# Changing a nanobody against protein-L-isoaspartate O-methyltransferase

Target, protein-L-isoaspartate O-methyltransferase from Sphingosinicella: MKLPDFRKMRSAMIDSQLRPSGIVEPNLVAAIKYVPREMYVPADLSSLAYLDEALEVVPGRSLPAPLTGCLMMSALEVMPKERALIVGGTTGYSASILARLCAHVTLVEDDATLVRRASSAISKTGVSNVSVVEGALAEGYAEGAPYDVLLIDGQIEGVPEALIAQVREGGRIAAVLAERGAAPSVSVGRVAGGHVGWTRLLEASAPLLKGFERPRVFEF

Starting nanobody: QVQLVESGGGLVQPGGSLRLSCAASGFILYLYDLYWVRQAPGKGPEWLSHMMAFTSNTKYTDSVKGRFTISRDNAKNTLYLQMNSLKPDDTAVYYCVAVGDAFVPREYWGQGTQVTVSS

Predicted structure:
């Protein structure tokens, strides 16, 4: 049986999927190359880690496809002194990448198994500036606010006000955004006056995260 | 089918050397925390050596430090234990162990290989 050459697969993902799609910032590319995606998926799915597909890590929860996830991280444009919040980061793959790009990452997960898995994977790969917190995804982690960037590592219909309030004025939010009547897309937005001004980047889908359904908006 | 199969045990004189092998099938050793464990007659299991997943970071119990070396060949999906300066007290059944995380079966054990150091 030929064993996977994960390092070669990762380089191929970068060169054949990510760079051609505009993911070219040198620090981000280096972080992606450094972080072994195969450690962040169930071991029996490790040979699929570098396919451009979402991978189910526990029932109902998936690690986004590499291009989808990496484009969201690229769009955040994190800076070395900034602080990031990730909600729905599952096994900690995106947290480990952002941790190499910014001062600190807070990862919120609502499933105790995912919290343990993320903590274990982060510990094993030598990342030291990530805090893993168990809590409702839509509630974020107010104790660490304000954050410079927020990654919602999945598909949403909207961002709860409580989460927007945790991101500084002018901060950035990335997610797969499913607007009414349009195909879901990787999107990035800036926080201004309690609202998010979204820009669509690439059509993509992901499993809808609990707590991010479009609220019923009432008008006068 | 997940398996760990140890080999390389046998009878050796004090001061001699042996290299144990542990071949894995059905899973990739690189992704697991790996251990060598031995059990001598009438004693509980002794966890001798650890190789951390992904890395070459290793740890050893004091009784074997400096004499035993754990290594992994990723291309062959095989774990090794090089045992030098063997003593009668090293006589035991030696097991390789792969320990997973919260997603998959916690531990895989081989069937063991006997090492006997003649007194």
């Amino acid at each position: 049986m030929k064993l996977p050459d994960f390092r070669k697969m990762r380089s191929a993902m970068i060169d054949s999927q990510l760079r051609p799609s505009g993911i070219v910032e040198p620090n981000l590319v280096a972080a992606i190359k450094y972080v072994p995606r195969e450690m962040y998926v169930p071991a029996d799915l490790s040979s699929l880690a570098y396919l451009d597909e979402a991978l189910e890590v526990v029932p109902g929860r998936s690690l986004p496809a590499p291009l989808t996830g990496c484009l969201m991280m690229s769009a955040l444009e994190v800076m070395p002194k900034e602080r990031a919040l990730i909600v729905g980061g599952t096994t900690g793959y995106s947290a480990s990448i952002l941790a190499r790009l910014c001062a600190h990452v807070t990862l919120v997960e609502d499933d105790a198994t995912l919290v343990r898995r993320a903590s274990s994977a982060i510990s094993k790969t030598g990342v030291s500036n990530v805090s893993v917190v168990e809590g409702a995804l839509a509630e974020g982690y107010a104790e660490g606010a304000p954050y410079d960037v927020l990654l919602i590592d999945g598909q949403i219909e909207g961002v709860p006000e409580a989460l927007i309030a945790q991101v500084r004025e002018g901060g950035r939010i990335a997610a797969v955004l499913a607007e009414r009547g349009a195909a879901p897309s990787v999107s990035v937005g800036r926080v201004a006056g309690g609202h998010v001004g979204w820009t669509r980047l690439l059509e993509a889908s992901a499993p809808l995260l609990k707590g991010f359904e479009r609220p019923r908006v009432f008008e006068f | 089918q997940v398996q760990l199969v140890e080999s390389g045990g046998g009878l050796v004189q004090p001061g001699g050397s042996l290299r144990l092998s542990c071949a894995a099938s059905g899973f990739i050793l690189y992704l697991y925390d790996l251990y060598w464990v031995r059990q001598a007659p009438g004693k509980g299991p002794e966890w001798l050596s650890h190789m951390m997943a992904f890395t070459s970071n290793t740890k050893y119990t004091d009784s074997v430090k400096g004499r035993f070396t754990i290594s992994r060949d990723n291309a062959k999906n095989t774990l090794y234990l090089q045992m030098n300066s063997l003593k009668p007290d090293d006589t035991a059944v030696y097991y390789c162990v792969a320990v997973g995380d919260a997603f998959v079966p916690r531990e895989y054990w081989g069937q063991g290989t006997q090492v006997t150091v003649s007194s």

The site spans the target's N-terminal segment, the stretch from Pro36 to Ser46, and a positively charged helix running through Arg116 to Lys124. Numbering is sequential along each chain, not by an antibody scheme.

At the start, the binder's CDR1 sets Ile28 against target Pro4, Tyr30 against Phe6 and Glu38, and Leu31 against Ala43 and Ser46. Binder Phe54, in CDR2, covers target Glu38 and Met39, while Phe103, in CDR3, reaches a patch including Pro42, Thr91 and Arg117. Binder Asp33 and Asp101 form salt bridges with target Lys124 and Arg117, respectively.

All structures and effects here come from a prediction model, and real binding may differ. Each mutant is made from, and compared with, the best design so far, called the parent.

## 1. Positions 102 and 104

Alanine 102 to proline with valine 104 to aspartate is expected to help. Binder Ala102 only grazes target Thr113, whereas the proline rests on Ser120 and may stiffen CDR3. Neither side chain at 104 holds a steady contact, though aspartate's charge plausibly suits the basic helix. This mutant becomes the parent.

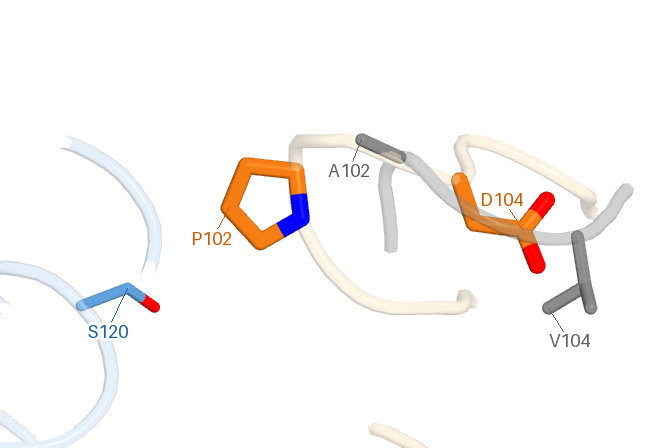
Alanine 102 to proline and valine 104 to aspartate near target Ser120, with the old binder laid onto the new pose; old side chains are gray, new ones orange and target residues blue. These views use one predicted model apiece and draw its polar contacts as dashes; the text goes by what most predictions agree on, which may be fewer bonds.

## 2. Positions 54, 103 and 104

Phenylalanine 54 to isoleucine, phenylalanine 103 to tryptophan and aspartate 104 to threonine give weaker predicted binding. The model cannot place this mutant reliably, so its contacts are unknown. In the parent, Phe103 lies against target Thr113 and Arg117, where tryptophan may be too bulky. The parent stays.

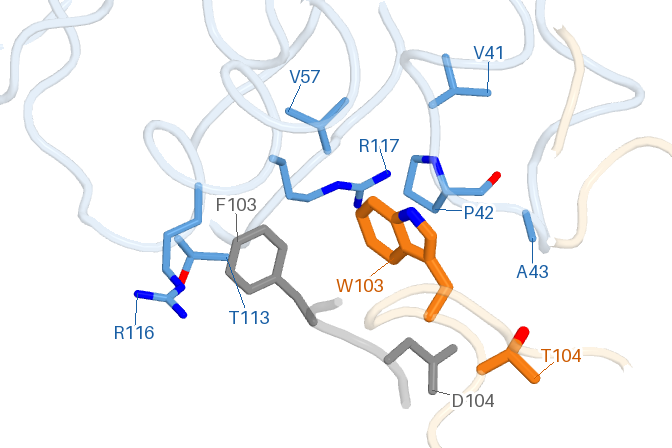
Phenylalanine 103 to tryptophan and aspartate 104 to threonine, laid onto the parent's pose near target Thr113, Arg116 and Arg117.

## 3. Positions 27 and 30

For phenylalanine 27 to tryptophan with tyrosine 30 to phenylalanine, the predicted effect is strongly negative. Binder Phe27 merely brushes target Met1, but Tyr30 lies against Phe6 and hydrogen-bonds to Glu38. Phenylalanine keeps the ring without the hydroxyl, a plausible cost, although the mutant's placement is too uncertain to confirm it.

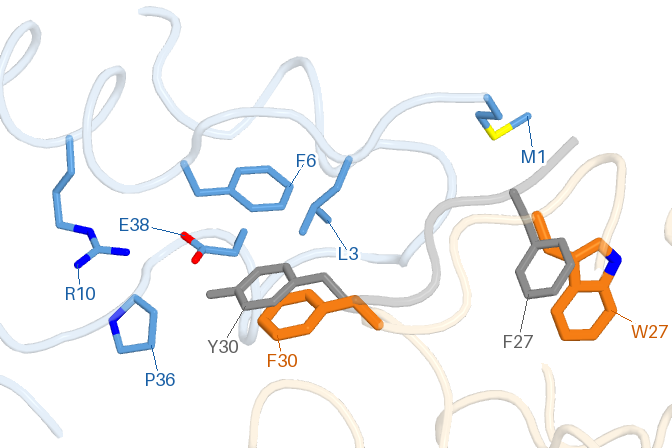
Tyrosine 30 to phenylalanine and phenylalanine 27 to tryptophan, with target Met1, Phe6 and Glu38.

## 4. Positions 27, 30 and 54

Phenylalanine 27 to isoleucine, tyrosine 30 to phenylalanine and phenylalanine 54 to glycine are expected to hurt badly. No dependable pose emerges. The binder again lacks the Tyr30 hydroxyl, and glycine offers no side chain to cover target Glu38 and Met39.

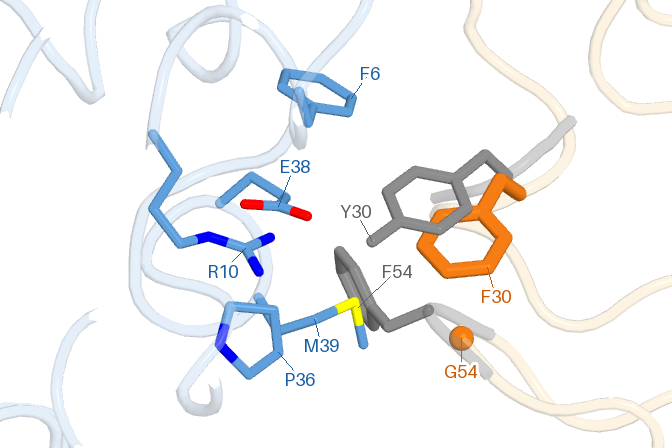
Tyrosine 30 to phenylalanine and phenylalanine 54 to glycine, with target Phe6, Glu38 and Met39.

## 5. Positions 33 and 103

With aspartate 33 to tyrosine and phenylalanine 103 to isoleucine, predicted binding is much weaker. The pose is uncertain, but tyrosine cannot replace the salt bridge to target Lys124, and isoleucine has no flat face to lay against Arg117. Either could matter.

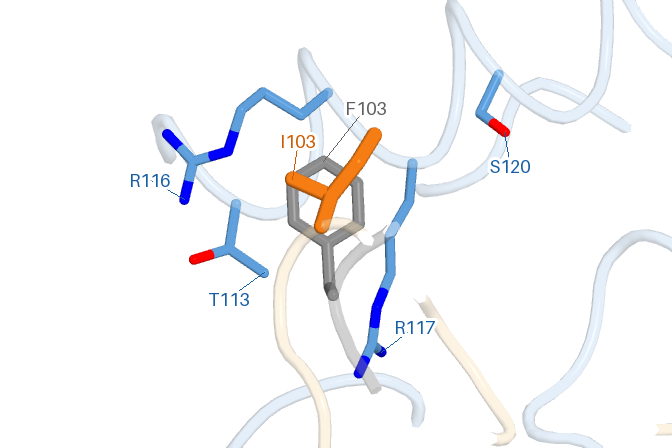
Phenylalanine 103 to isoleucine, with target Thr113, Arg117 and Ser120.

## 6. Positions 28, 31 and 102

Isoleucine 28 to leucine, leucine 31 to alanine and proline 102 to threonine are predicted to be very harmful. The model finds no convincing arrangement. Alanine probably falls short of target Phe6, Ala43 and Ser46, which the parent's Leu31 touches. The other changes reshape the side chain facing target Pro4 and remove proline's backbone restraint.

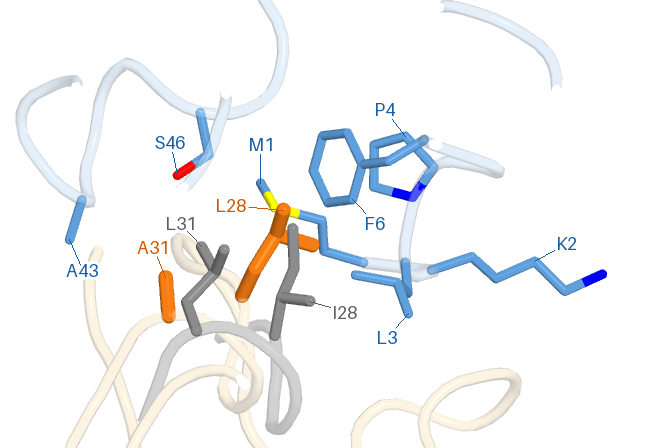
Isoleucine 28 to leucine and leucine 31 to alanine, with target Pro4, Phe6, Ala43 and Ser46.

## 7. Positions 28 and 106

The predicted effect of isoleucine 28 to phenylalanine with arginine 106 to isoleucine is negative. The ring spreads across target Met1 through Pro4, where isoleucine meets only Pro4. Target Leu3 trades binder Asn77 for Tyr30 and Asn74, and binder Leu31 loses target Phe6. Position 106 has no lasting contact either way. Extra contact with a possibly mobile chain end may not repay these shifts, and the parent is kept.

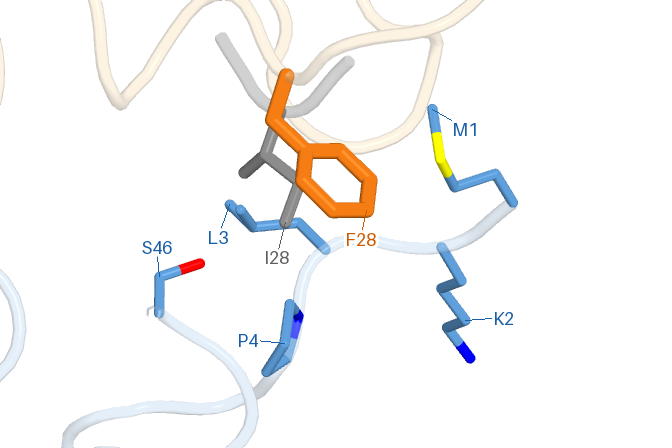
Isoleucine 28 to phenylalanine, with target Met1, Lys2, Leu3 and Pro4.

## 8. Positions 28, 32 and 103

Isoleucine 28 to tyrosine, tyrosine 32 to isoleucine and phenylalanine 103 to asparagine make predicted binding far weaker. The mutant has no trustworthy placement. Binder Tyr32 only skims target Ala43 in the parent, so likelier causes are the added bulk beside target Pro4 and the missing ring beside Arg117.

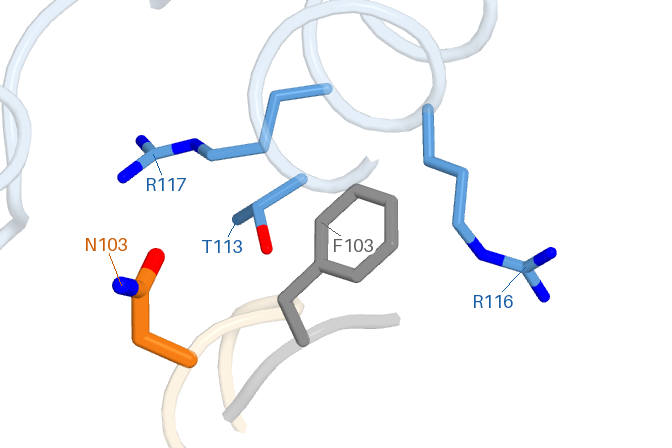
Phenylalanine 103 to asparagine, laid onto the parent's pose near target Thr113, Arg116 and Arg117.

## 9. Positions 30 and 101

Tyrosine 30 to glutamate with aspartate 101 to leucine is expected to hurt greatly. The geometry is unresolved. In the parent's pose, glutamate would bring a like charge toward target Glu38, and leucine could not form the salt bridge to Arg117.

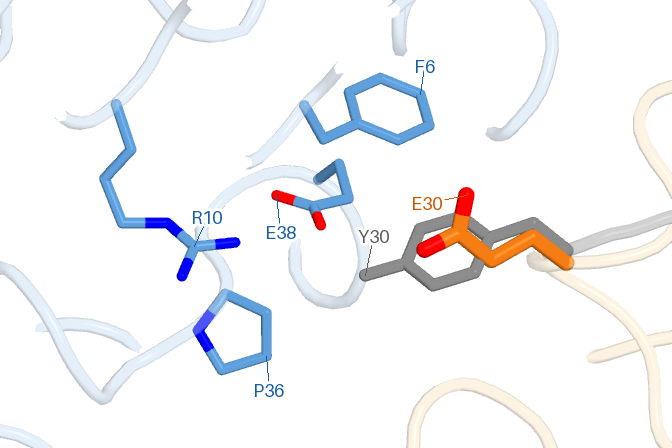
Tyrosine 30 to glutamate, with target Phe6, Arg10 and Glu38.

## 10. Positions 33 and 54

For aspartate 33 to glutamine with phenylalanine 54 to leucine, the predicted effect is sharply negative. Glutamine is polar but has no charge to pair with target Lys124, while leucine presents a different shape to Glu38 and Met39. Without a reliable pose, neither explanation can be checked.

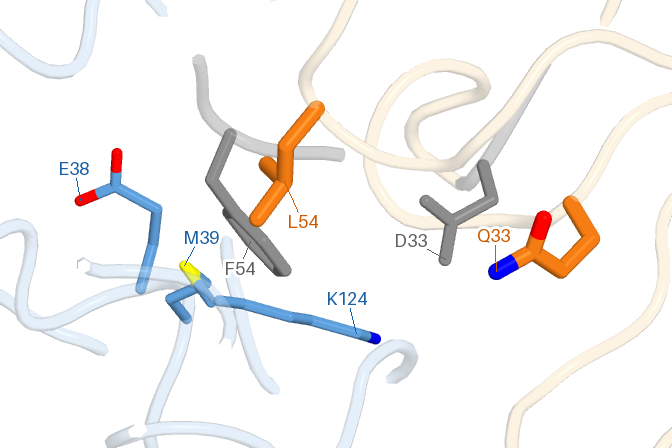
Phenylalanine 54 to leucine and aspartate 33 to glutamine, with target Glu38, Met39 and Lys124.

## 11. Positions 31, 33 and 54

Leucine 31 to alanine, aspartate 33 to tyrosine and phenylalanine 54 to glycine are predicted to be highly harmful. The binding mode is unclear. Together they remove nonpolar bulk facing target Phe6 and Met39, along with the charge facing Lys124.

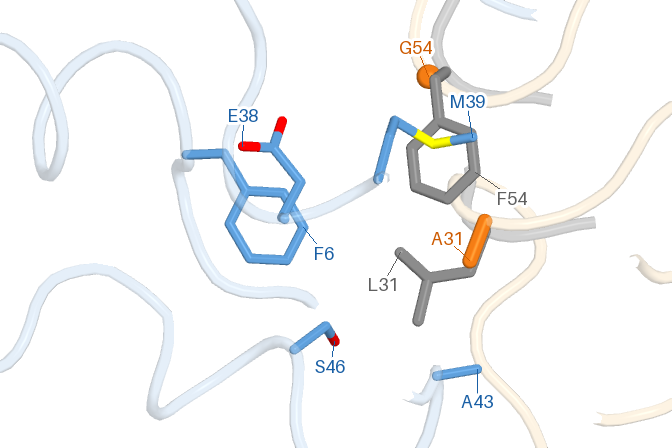
Leucine 31 to alanine and phenylalanine 54 to glycine, with target Phe6, Glu38, Met39 and Ala43.

## 12. Positions 28, 30 and 103

After isoleucine 28 to arginine, tyrosine 30 to valine and phenylalanine 103 to asparagine, predicted binding is much weaker. The model settles on no clear pose. Arginine seems poorly suited to nonpolar target Pro4, valine cannot hydrogen-bond to Glu38 through its side chain, and asparagine offers Arg117 little surface.

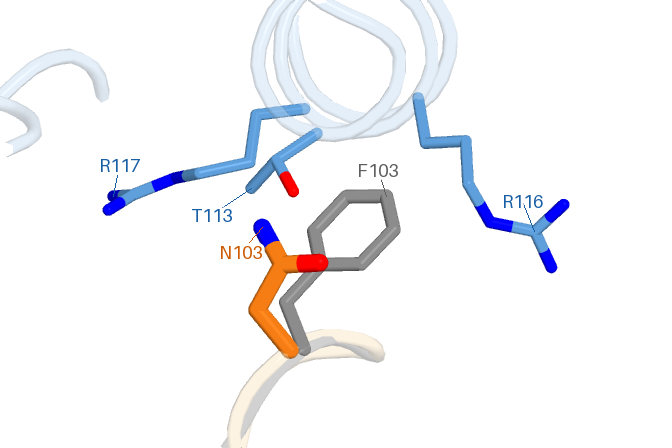
Phenylalanine 103 to asparagine, superposed on the parent's pose beside target Thr113, Arg116 and Arg117.

## 13. Positions 27, 30 and 101

Phenylalanine 27 to tyrosine, tyrosine 30 to tryptophan and aspartate 101 to tyrosine are expected to hurt severely. Placement is again doubtful. Tryptophan may not reproduce tyrosine's fit against target Phe6 and Glu38, and a ring at binder position 101 may crowd the interface. The parent remains mutant 1.

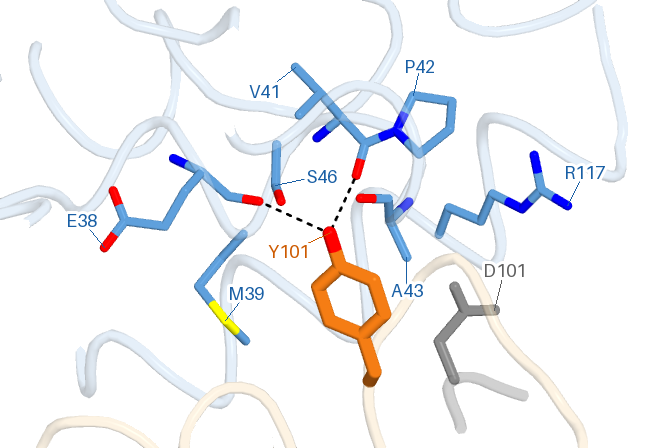
Aspartate 101 to tyrosine, with target Met39, Pro42, Ala43 and Arg117.

## 14. Positions 101 and 105

Aspartate 101 to glycine with proline 105 to glutamate gives stronger predicted binding. Position 101 surrenders its salt bridge to target Arg117 and only grazes Lys124. Glu105, replacing a proline with no steady contact, pairs with both Arg116 and Arg117. The acid seems better placed here, and glycine may let the loop adjust.

Elsewhere, binder Ile28 gains target Phe6, Leu31 moves from Phe6 to Glu38, Phe54 trades Glu38 for Pro36, and Met52 leaves Lys124. Both changes carry forward, and the result shows that Asp101 is replaceable in this combination.

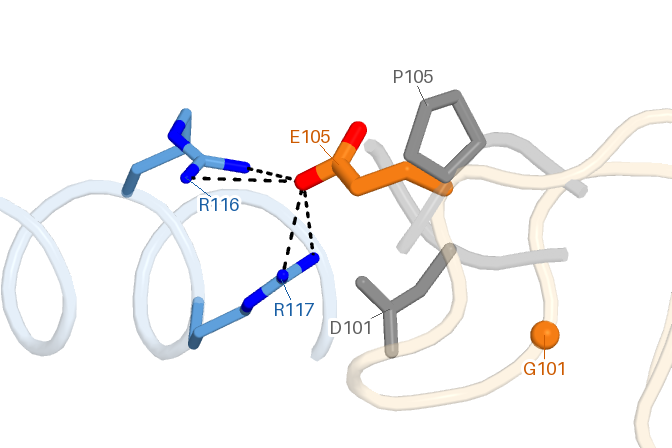
Proline 105 to glutamate and aspartate 101 to glycine, with target Arg116 and Arg117.

## 15. Positions 54, 56 and 106

Phenylalanine 54 to valine, serine 56 to glycine and arginine 106 to alanine are predicted to be helpful. Valine keeps target Met39 but lacks the ring's reach to Pro36 and Thr125. Positions 56 and 106 have no stable contacts before or after.

Binder Leu31 exchanges target Ala43 for Phe6 and Met39, and Phe103 gains Tyr40, while backbone hydrogen bonds from Gly100 to target Lys124 and Pro102 to target Ala43 disappear. The smaller valine may let its neighbors settle, and dropping arginine may ease repulsion from the basic helix. All three changes pass into the new parent.

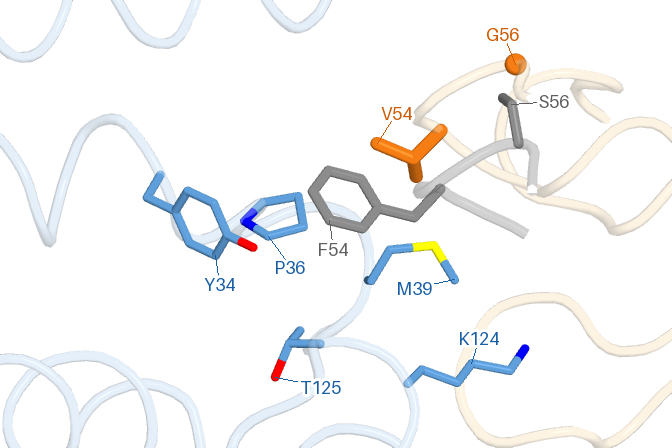
Phenylalanine 54 to valine and serine 56 to glycine, with target Pro36, Met39 and Thr125.

## 16. Positions 55 and 102

The predicted effect of threonine 55 to histidine with proline 102 to leucine is strongly negative. Histidine rests on target Tyr34, where threonine only brushes Arg7. Leucine keeps Met39, exchanges Ala43 for Ser120 and Ala121, and adds a backbone hydrogen bond to Arg117.

However, binder Leu31 loses target Phe6 and Met39, and Phe103 gains Val57 but loses its backbone bond to Arg116. The new contacts seem to come at the expense of better ones, so the parent stands.

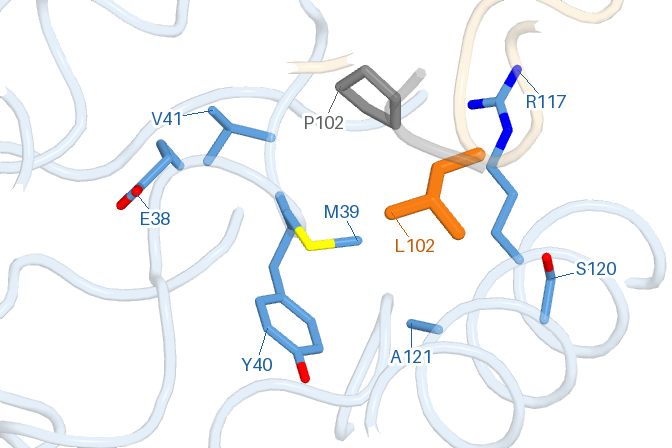
Proline 102 to leucine, with target Met39, Arg117, Ser120 and Ala121.

## 17. Positions 31 and 103

Leucine 31 to glutamate with phenylalanine 103 to glutamine is expected to hurt considerably. No credible pose results. The parent's Leu31 sits among target Phe6, Glu38 and Met39, a poor setting for an acid. Its Phe103 nestles among target Tyr40, Val41, Pro42, Thr91, Arg117 and Ala121, a pocket that polar glutamine probably fills poorly.

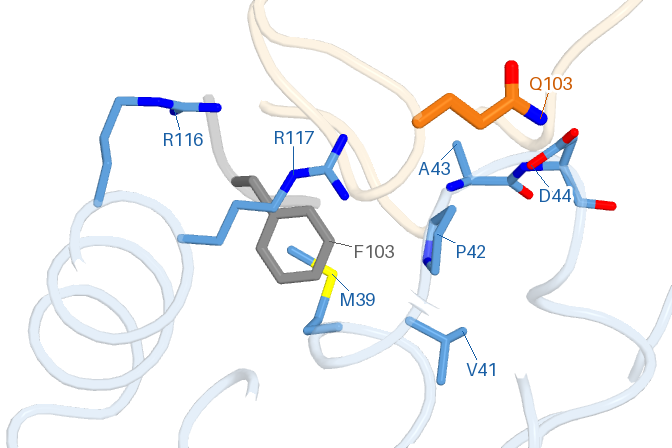
Phenylalanine 103 to glutamine, laid onto the parent's pose near target Val41, Pro42 and Arg117.

## 18. Positions 28 and 103

With isoleucine 28 to alanine and phenylalanine 103 to glycine, predicted binding is far weaker. The binder shifts. Ala28 gives up target Pro4 and Phe6 and just reaches Leu3, while Gly103 retains only a glancing contact with Arg117. Binder Ala53 gains target Lys124, but Leu31 loses Phe6, and Asp104 loses its bonds to Ser120 and Lys124. The trimmed side chains probably help hold the whole pose.

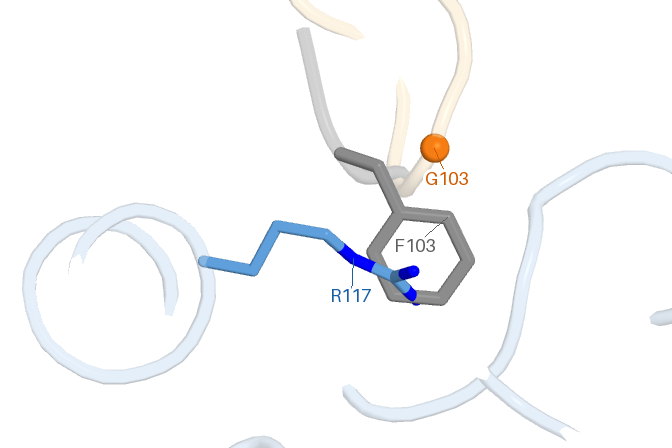
Phenylalanine 103 to glycine near target Arg117, with the old binder laid onto the new pose.

## What the predictions favor

Mutant 15 is the best design, with a confidently modelled interface and much stronger predicted binding than the start. It carries Val54, Gly56, Gly101, Pro102, Asp104, Glu105 and Ala106.

Final nanobody: QVQLVESGGGLVQPGGSLRLSCAASGFILYLYDLYWVRQAPGKGPEWLSHMMAVTGNTKYTDSVKGRFTISRDNAKNTLYLQMNSLKPDDTAVYYCVAVGGPFDEAEYWGQGTQVTVSS

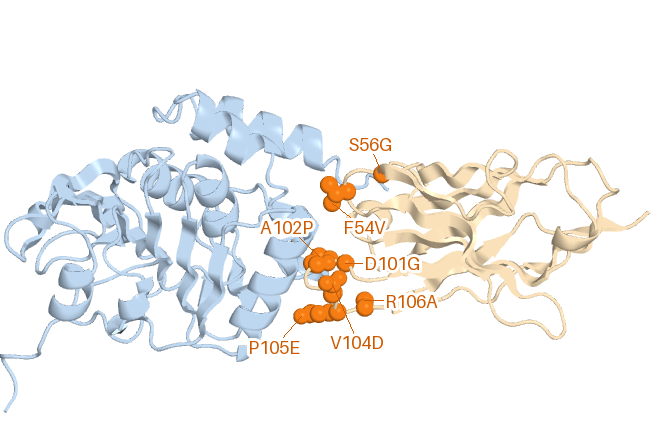
The final complex, with the target pale blue, the binder pale orange and side chains that differ from the start as orange spheres.

Every mutant combines changes, so preferences at single positions are inferences. In CDR1, the predictions favor aliphatic Ile28 against target Pro4 and Phe6, Tyr30 with its ring on Phe6 and a hydrogen bond to Glu38, and nonpolar Leu31 among Phe6, Glu38 and Met39. In CDR2, valine at 54 is enough to meet target Met39.

In CDR3, they favor Pro102 against target Met39 and Ala43, and Phe103 in the pocket between the Tyr40–Pro42 loop and the basic helix. That helix suits acids: binder Asp104 bonds to target Ser120 and Lys124, and Glu105 pairs with Arg116 and Arg117. Glycine suffices at binder position 101, where its backbone hydrogen-bonds to target Lys124.

The predictions argue against replacing binder Ile28, Tyr30, Leu31, Pro102 or Phe103, and especially against trimming the nonpolar anchors or putting acids near target Glu38. Mutants lacking binder Asp33 also fare badly, although it is not among the final contacts. Larger side chains that add contacts while displacing Leu31 from target Phe6 are best avoided.